Interviewer: The target is 4a-hydroxytetrahydrobiopterin dehydratase, with this sequence: MGFETLLGKTPATLEEIRIRVGHALQRHPLCRNVRFDIVSVPRTARGGNWTISLHAVEPTALWEASDIVADIQAAYDLQAARA

The starting minibinder is: SQLEELKRVAKERIKAIKKVFEAAEKKVEAKGGSPGGIAIIKIIKAFEDMLDALEAELDDEDISEDSVVDILGSIEQIFSSFKRHFRYYLDEDD

Predicted starting complex, target first:
């Protein structure tokens, strides 16, 4: 009974994911200046094929940013990146 | 290499999350060092120990990319668990 496609993950390009993460972080006052990169990873049994690299982040910003990113990770899969 | 980049990402995330845990320890200490506060600090240090164990796994020269990705997931689960346990205790100061 594999209904993992019913979990609501939407395929998106790296650029689309970067834009959505950036927009979501920008809306939160503590995360507005958080710098990040989107990193492709091999797909795991837990389902994700990308993660985030957060740079120069303060503790309170990391707390909120991790929640925001987790929601986006749950919603989107990275489409195969073109070489 | 992709493996080395993933290891770097995981290590940087561990370092950043440890700063959150250190800040939480300082908040607990500022509240006066009661027996309840001492117990909370020990729990926070247990979360730190879990991150230290994952960091040690990352130093294994034979570690695979899949293992590093699994470690990244474990790091997030540890942080998520920490936030659930301590959200209200730490947020009262704001």
């Amino acid at each position: 009974m594999g209904f993992e496609t019913l979990l609501g993950k939407t395929p998106a390009t790296l650029e689309e994911i970067r834009i959505r993460v950036g927009h979501a972080l920008q809306r939160h006052p503590l995360c507005r200046n958080v710098r990040f990169d989107i990193v492709s990873v091999p797909r795991t049994a837990r389902g994700g094929n990308w993660t985030i690299s957060l740079h120069a982040v303060e503790p309170t910003a990391l707390w909120e940013a991790s929640d925001i990113v987790a929601d986006i990770q749950a919603a989107y899969d990275l489409q195969a990146a073109r070489a | 290499s992709q493996l080395e980049e993933l290891k770097r990402v995981a290590k940087e995330r561990i370092k950043a999350i440890k700063k959150v845990f250190e800040a939480a320890e300082k908040k607990v200490e500022a509240k006066g060092g009661s027996p309840g506060g001492i117990a909370i600090i020990k729990i926070i240090k247990a979360f730190e120990d879990m991150l230290d164990a994952l960091e040690a796994e990352l130093d294994d020269e034979d570690i695979s990319e899949d293992s590093v990705v699994d470690i990244l997931g474990s790091i997030e689960q540890i942080f998520s668990s920490f936030k659930r346990h301590f959200r209200y205790y730490l947020d009262e100061d704001d």

Designer: All structures and outcomes here are computed, and no affinity is measured.

Interviewer: Is the binder improved by Arg13Gln + Lys83Gln + Asp91Ala?

Designer: Its Arg13 hydrogen-bonds to the backbone of target Ile52. Lys83 grips target Trp63 and Ser66 and forms a salt bridge with Asp67, while Asp91 has no steady partner. It appears not; predicted binding worsens. No reliable pose emerges, perhaps because glutamine lacks the reach and charge of those basic residues.

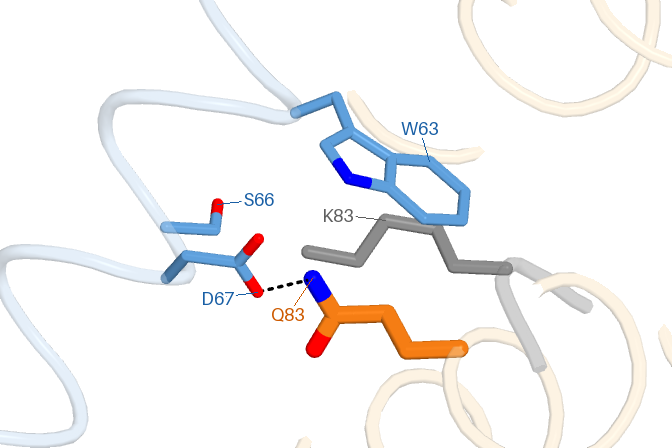
Lys83Gln beside target Trp63, Ser66 and Asp67, with the old side chain gray, the new one orange and the target blue. These views use one predicted model apiece and draw its polar contacts as dashes; a bond that most other predictions lack is treated as absent in the text.

Interviewer: Good or bad for binding: Ala16Asn?

Designer: Ala16, in the binder's first helix, only brushes target Val57 and Leu62. Good, the prediction says. Asparagine rests on Val57 and hydrogen-bonds to the backbone of Leu54, while binder Glu12 gains a bond to Ser53. A short amide seems suited to this strand's available backbone. This becomes the parent sequence.

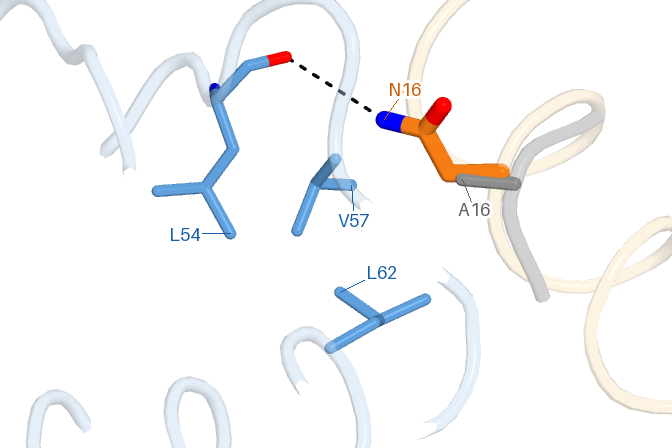
Ala16Asn with target Leu54, Val57 and Leu62.

Interviewer: How does Glu12Arg + Gly73Gln stack up against the parent sequence?

Designer: Glu12 hydrogen-bonds to target Ser53 and Leu54; Gly73, in the binder's third helix, makes no lasting contact. Ahead of it, as modelled, so both carry forward. Arginine keeps the Ser53 bond and lies against His55, while glutamine grazes Thr44 and Arg46. Either added contact could help.

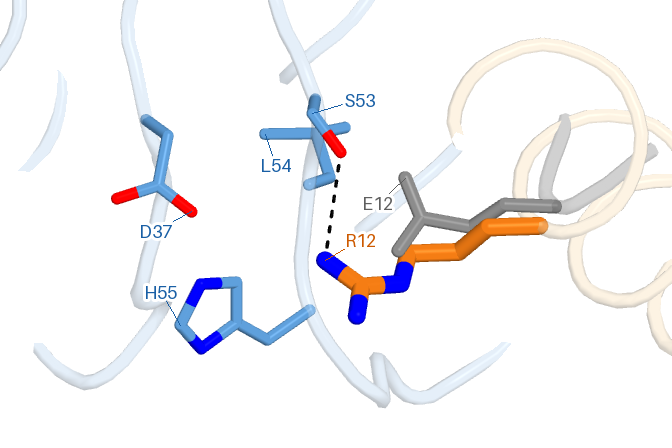
Glu12Arg with target Asp37, Ser53, Leu54 and His55.

Interviewer: Does Asn16Gln + Phe79Leu + Lys83Asn improve the binder?

Designer: Asn16 bonds to the target backbone at Leu54 and His55, Phe79 sits on Leu62 and Ser66, and Lys83 holds Trp63, Ser66 and Asp67. It appears not; predicted binding worsens sharply. The pose becomes uncertain. Lost aromatic surface, lost charge or an overlong amide could each be responsible.

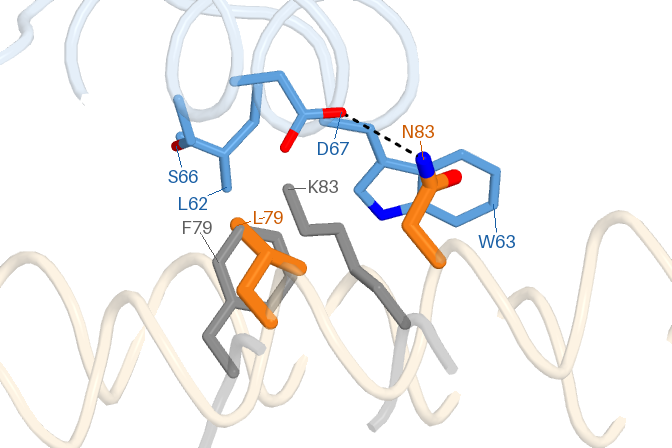
Lys83Asn and Phe79Leu with target Leu62, Trp63, Ser66 and Asp67.

Interviewer: Is Arg13Val + Phe82Val good or bad for binding?

Designer: Arg13 hydrogen-bonds to target Thr51 and Ile52, and Phe82 leans on Trp63. Very bad, by prediction. The binder finds no convincing placement. Valine's side chain cannot hydrogen-bond, covers less than phenylalanine and favors helices poorly, so both replacements are suspect.

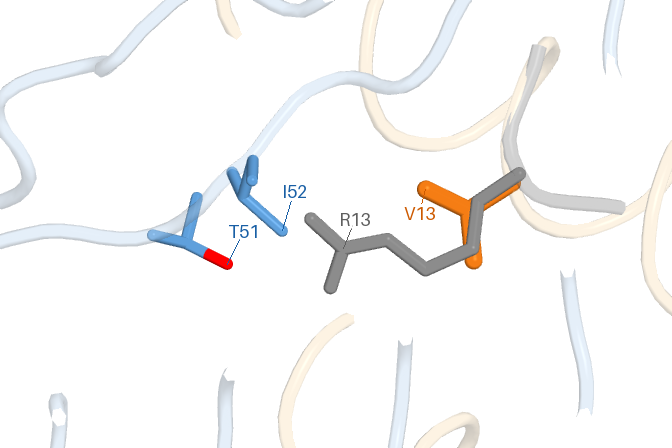
Arg13Val with target Thr51 and Ile52.

Interviewer: Where does Phe79Lys + Phe86Trp stand against the parent sequence?

Designer: Phe79 covers target Leu62 and Ser66; Phe86 has no regular partner. Behind it in predicted binding. Trp86 finds no partner either. Lys79 reaches Trp63 and bonds to Ser66, but binder Lys83 loses its hydrogen bonds to both. The lysines may compete, with the ring over Leu62 gone too.

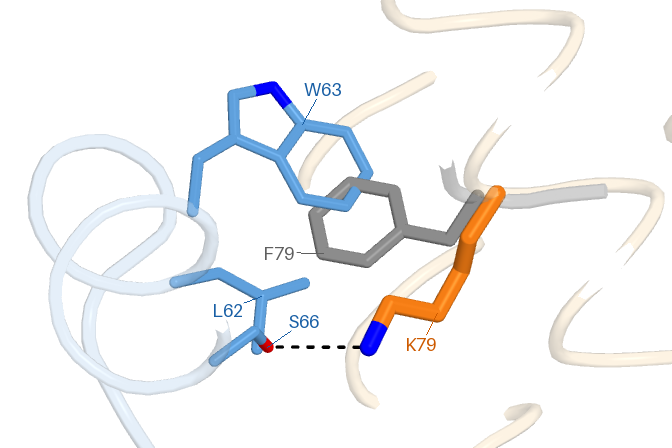
Phe79Lys with target Leu62, Trp63 and Ser66.

Interviewer: Is the binder improved by Gln2Leu + Glu5Leu + Gln73Ala?

Designer: Gln2 bonds to the backbone of target Ser40, Glu5 rests on Val39, and Gln73 skims Thr44 and Arg46. It appears not; computed binding is far worse. Without a dependable pose, I can only suggest that removing these polar groups together unsettles this end of the interface.

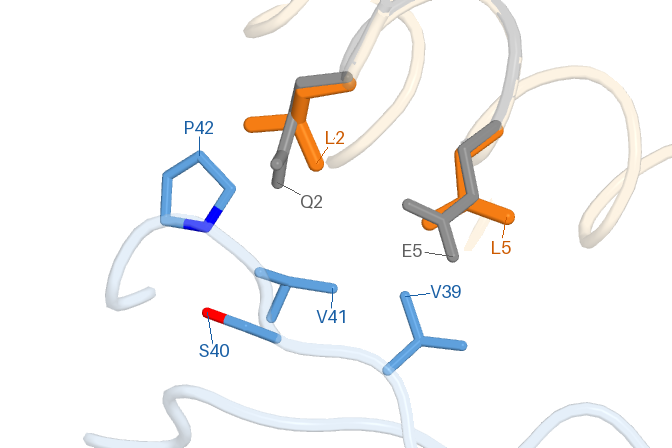
Gln2Leu and Glu5Leu, laid onto the earlier design's pose, with target Val39, Ser40, Val41 and Pro42.

Interviewer: Good or bad: Glu5Asn + Arg12Glu + Ile17Thr?

Designer: Glu5 meets target Val39, Arg12 engages Ser53 and His55, and Ile17 just reaches Leu62. Neither good nor bad in the prediction, so the parent sequence stays. Asn5 and Thr17 make only glancing contact, but Glu12 bonds to Ser53 and His55. Hydrogen bonding may matter more there than charge.

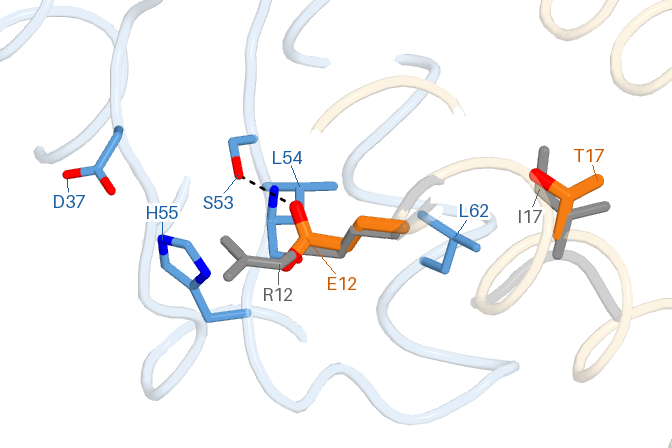
Arg12Glu and Ile17Thr with target Asp37, Ser53, Leu54, His55 and Leu62.

Interviewer: How does Glu5Gln + Phe79Ile + Lys83Ala compare with the parent sequence?

Designer: Glu5 lies on target Val39, Phe79 on Leu62 and Ser66, and Lys83 spans Trp63, Ser66 and Asp67. Far behind it, as modelled. No trustworthy pose remains. Designs altering both Phe79 and Lys83 keep faring badly, suggesting that the pair anchors the binder to the target's helix.

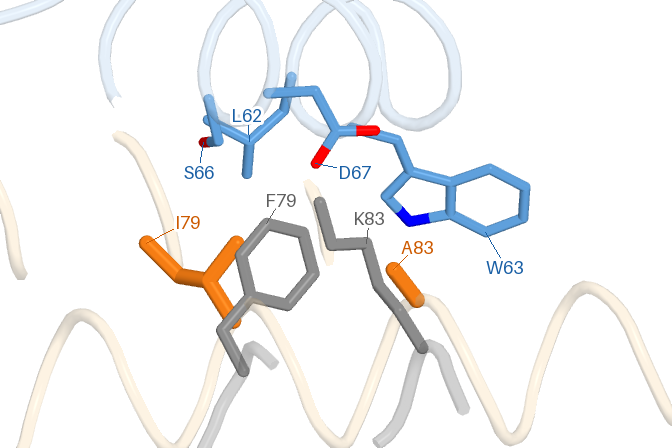
Lys83Ala and Phe79Ile with target Leu62, Trp63, Ser66 and Asp67.

Interviewer: Does Gln2Arg + Glu65Ile improve things?

Designer: Gln2 bonds to target Ser40, and Glu65 hardly meets Pro42. It appears not; predicted binding is essentially unchanged. Isoleucine settles onto the nonpolar ring of Pro42, but arginine gives up the Ser40 bond. The gain and loss may cancel.

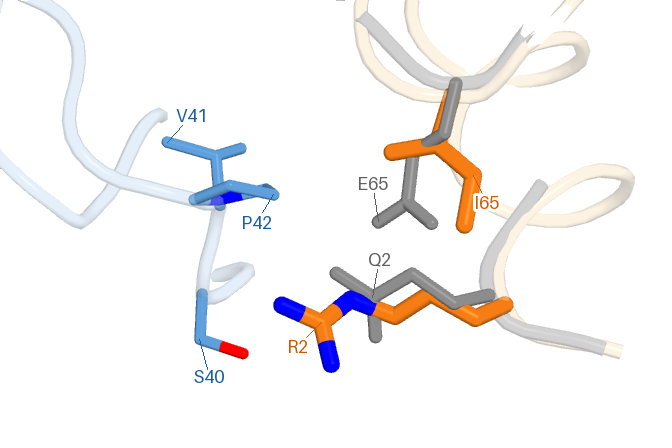
Gln2Arg and Glu65Ile with target Ser40, Val41 and Pro42.

Interviewer: Good or bad for binding: Phe82Ser + Lys83Trp?

Designer: Both old residues press on target Trp63, and Lys83 also bonds to its backbone, Ser66 and Asp67. Very bad, the model predicts. Serine scarcely reaches Trp63; tryptophan lies against it without lysine's polar bonds. Binder Arg13 also loses its bonds to Thr51 and Ile52. Bulk apparently cannot compensate for these losses.

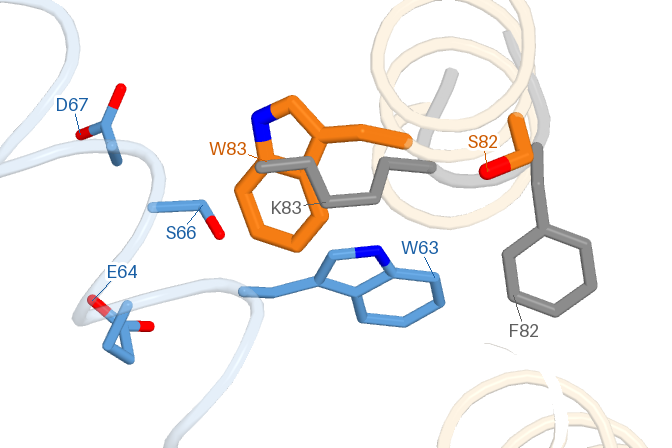
Lys83Trp and Phe82Ser with target Trp63, Glu64, Ser66 and Asp67.

Interviewer: How does Val68Thr + Gln77Glu + Arg87Lys stack up?

Designer: Val68 and Gln77 have no steady target contact, and Arg87 brushes Trp63 and Asp67. Ahead of the parent sequence in prediction, and all are kept. Thr68 and Lys87 stay clear of the target, but Glu77 forms a salt bridge with Arg46, which binder Gln73 now rests against. The charge pairing might help, though this design doesn't isolate it.

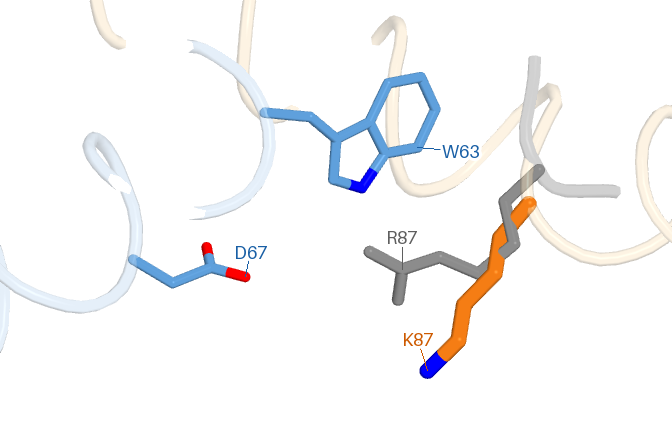
Arg87Lys with target Trp63 and Asp67.

Interviewer: Is the binder improved by Glu65Met + Gln73Trp?

Designer: Glu65 grazes target Pro42, and the binder's Gln73 lies on Arg46. It appears so; predicted binding strengthens, giving a new parent sequence. Methionine covers Pro42, and tryptophan spreads over Val41, Arg46, Gly47, Gly48 and Thr51. Glycines leave the loop's backbone exposed, which probably suits a broad, flat ring.

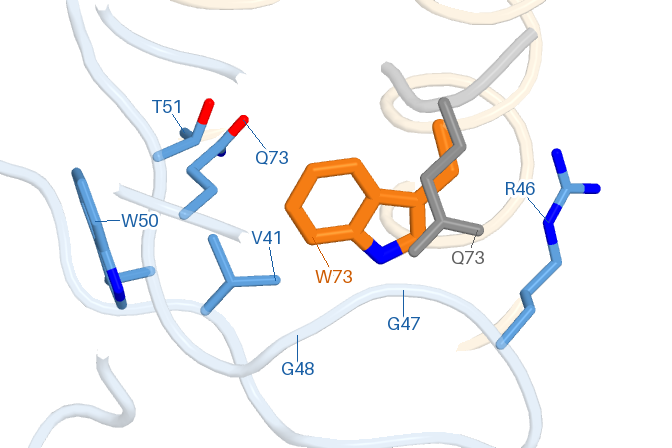
Gln73Trp with the target's Val41, Arg46, Gly47, Gly48, Trp50, Thr51 and its own Gln73.

Interviewer: Is Gly33Pro + Trp73Gln good or bad?

Designer: Gly33 sits in a binder loop without steady target contact; Trp73 covers the target loop around Arg46. Bad for predicted binding. Proline gains no partner, glutamine retains only Arg46, and binder Leu72 and Ser74 lose their holds on Val41 and Arg46. The missing ring is the likelier cause.

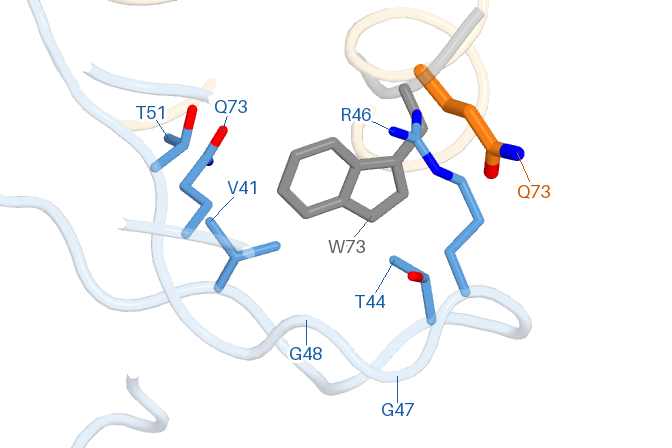
Trp73Gln with the target's Val41, Thr44, Arg46, Gly47, Gly48, Thr51 and its own Gln73.

Interviewer: How does Lys19Asn compare with the parent sequence?

Designer: Lys19 makes faint contact with target Pro59. Roughly level, as computed. Asparagine's contact is equally faint, so this edge position probably contributes little.

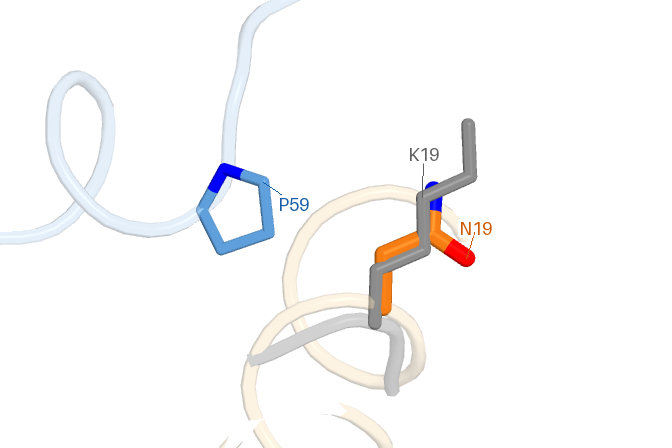
Lys19Asn with target Pro59.

Interviewer: Does Gln2Tyr + Gly33Pro + Ser34Thr improve the binder?

Designer: Gln2 bonds to target Ser40 and touches Pro42; Gly33 and Ser34 have no lasting partners. It appears not; the prediction hardly moves. Tyrosine keeps both contacts and leans on Ser40, while the loop stays uninvolved. Proline seems tolerated, which further implicates losing Trp73 in the earlier decline.

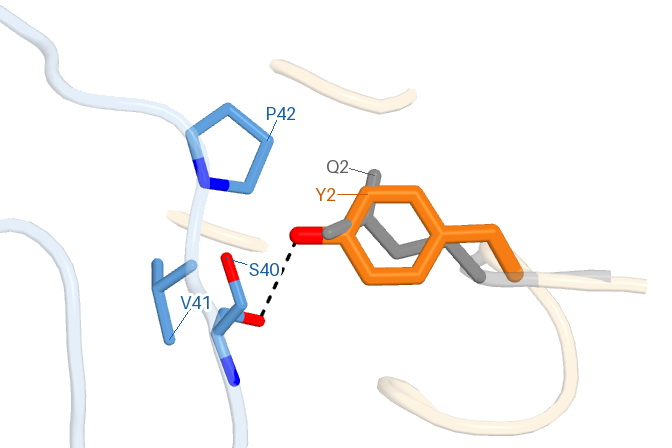
Gln2Tyr with target Ser40, Val41 and Pro42.

Interviewer: Good or bad for binding: Trp73Tyr?

Designer: Trp73 lies across target Val41, Arg46, Gly47, Gly48 and Thr51. Neither, by prediction, so tryptophan stays. Tyrosine covers Arg46 and Gly47 and hydrogen-bonds to the backbone of Gly48, perhaps making up for its smaller ring.

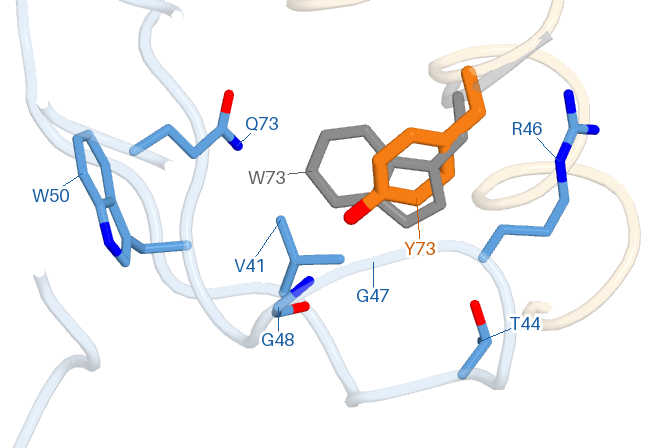
Trp73Tyr with the target's Val41, Thr44, Arg46, Gly47, Gly48, Trp50 and its own Gln73.

Interviewer: Where does Leu6Met + Arg12Asn + Phe86Leu stand?

Designer: Leu6 skims target Val39 through Pro42, Arg12 bonds to Ser53 and His55, and Phe86 now rests on Trp63. Behind the parent sequence, as modelled. Met6 meets Val41 and Leu86 keeps Trp63, but Asn12 only grazes Leu54. It may be too short for the bonds arginine and glutamate make. Binder Gln2 and Asp70 also lose bonds to Ser40 and Arg46.

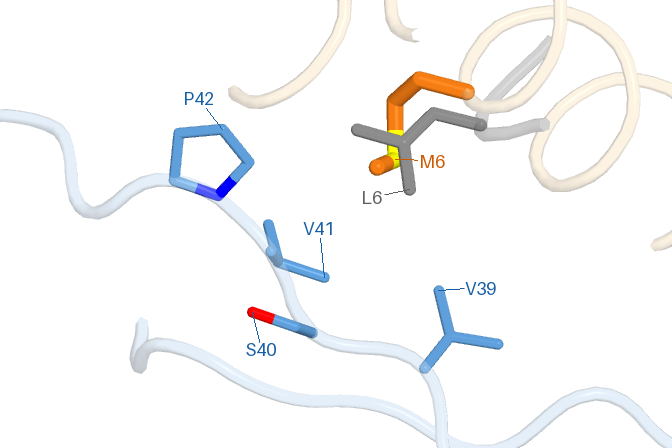
Leu6Met with target Val39, Ser40, Val41 and Pro42.

Interviewer: Is the binder improved by Glu77Gln?

Designer: Glu77 forms a salt bridge with target Arg46. It appears not; predicted binding stays about the same. Glutamine barely reaches Arg46, so that bridge looks dispensable here, perhaps because binder Asp70 also engages the arginine. The contacts therefore leave the earlier gain that accompanied Gln77Glu uncertain in origin.

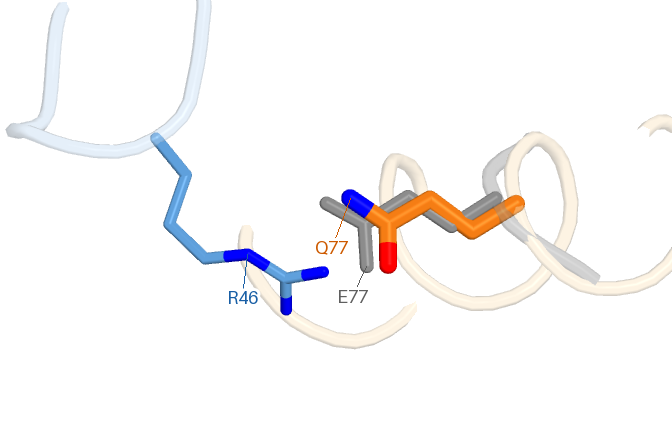
Glu77Gln with target Arg46.

Interviewer: Which design comes out best overall?

Designer: The one carrying Glu12Arg + Ala16Asn + Glu65Met + Val68Thr + Gly73Trp + Gln77Glu + Arg87Lys. It is predicted to bind far better than the start, with a confidently modelled interface. Its sequence is: SQLEELKRVAKRRIKNIKKVFEAAEKKVEAKGGSPGGIAIIKIIKAFEDMLDALEAELDDEDISMDSTVDILWSIEEIFSSFKRHFKYYLDEDD

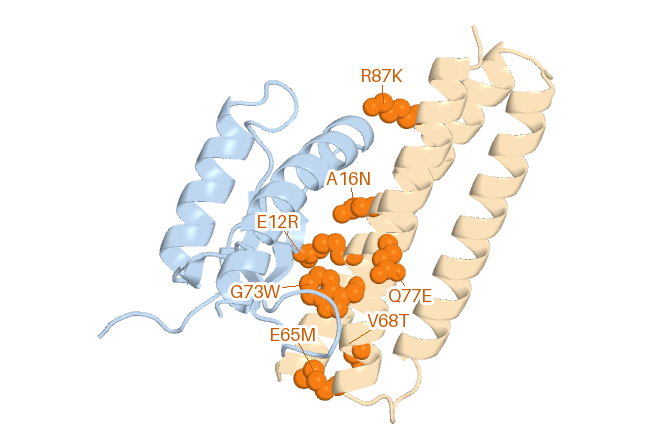
The final complex, with the target pale blue, the binder pale orange and side chains differing from the start as orange spheres.

Interviewer: What does this target want from a binder?

Designer: Against the target's helix, at Leu62, Trp63, Ser66 and Asp67, the predictions favor aromatic rings at binder positions 79 and 82 and a lysine at 83 that combines packing with polar bonds.

Along the target's strand from Thr51 to His55, they favor arginine at binder position 13 and a long hydrogen-bonding side chain at 12. Asparagine at 16 helps on its own, although its contacts are not steady in the final model.

Over the target loop from Val41 to Gly48, they favor tryptophan or tyrosine at binder position 73, with methionine at 65 a plausible partner for Pro42. Positions 19, 33, 34 and 77 look more forgiving.

The predictions argue against giving up the ring at 73, making 2, 5 and 73 all aliphatic, or replacing Arg13, Phe79, Phe82 or Lys83. Every design altering those last residues falls behind, though each includes other replacements, so their individual importance remains an inference.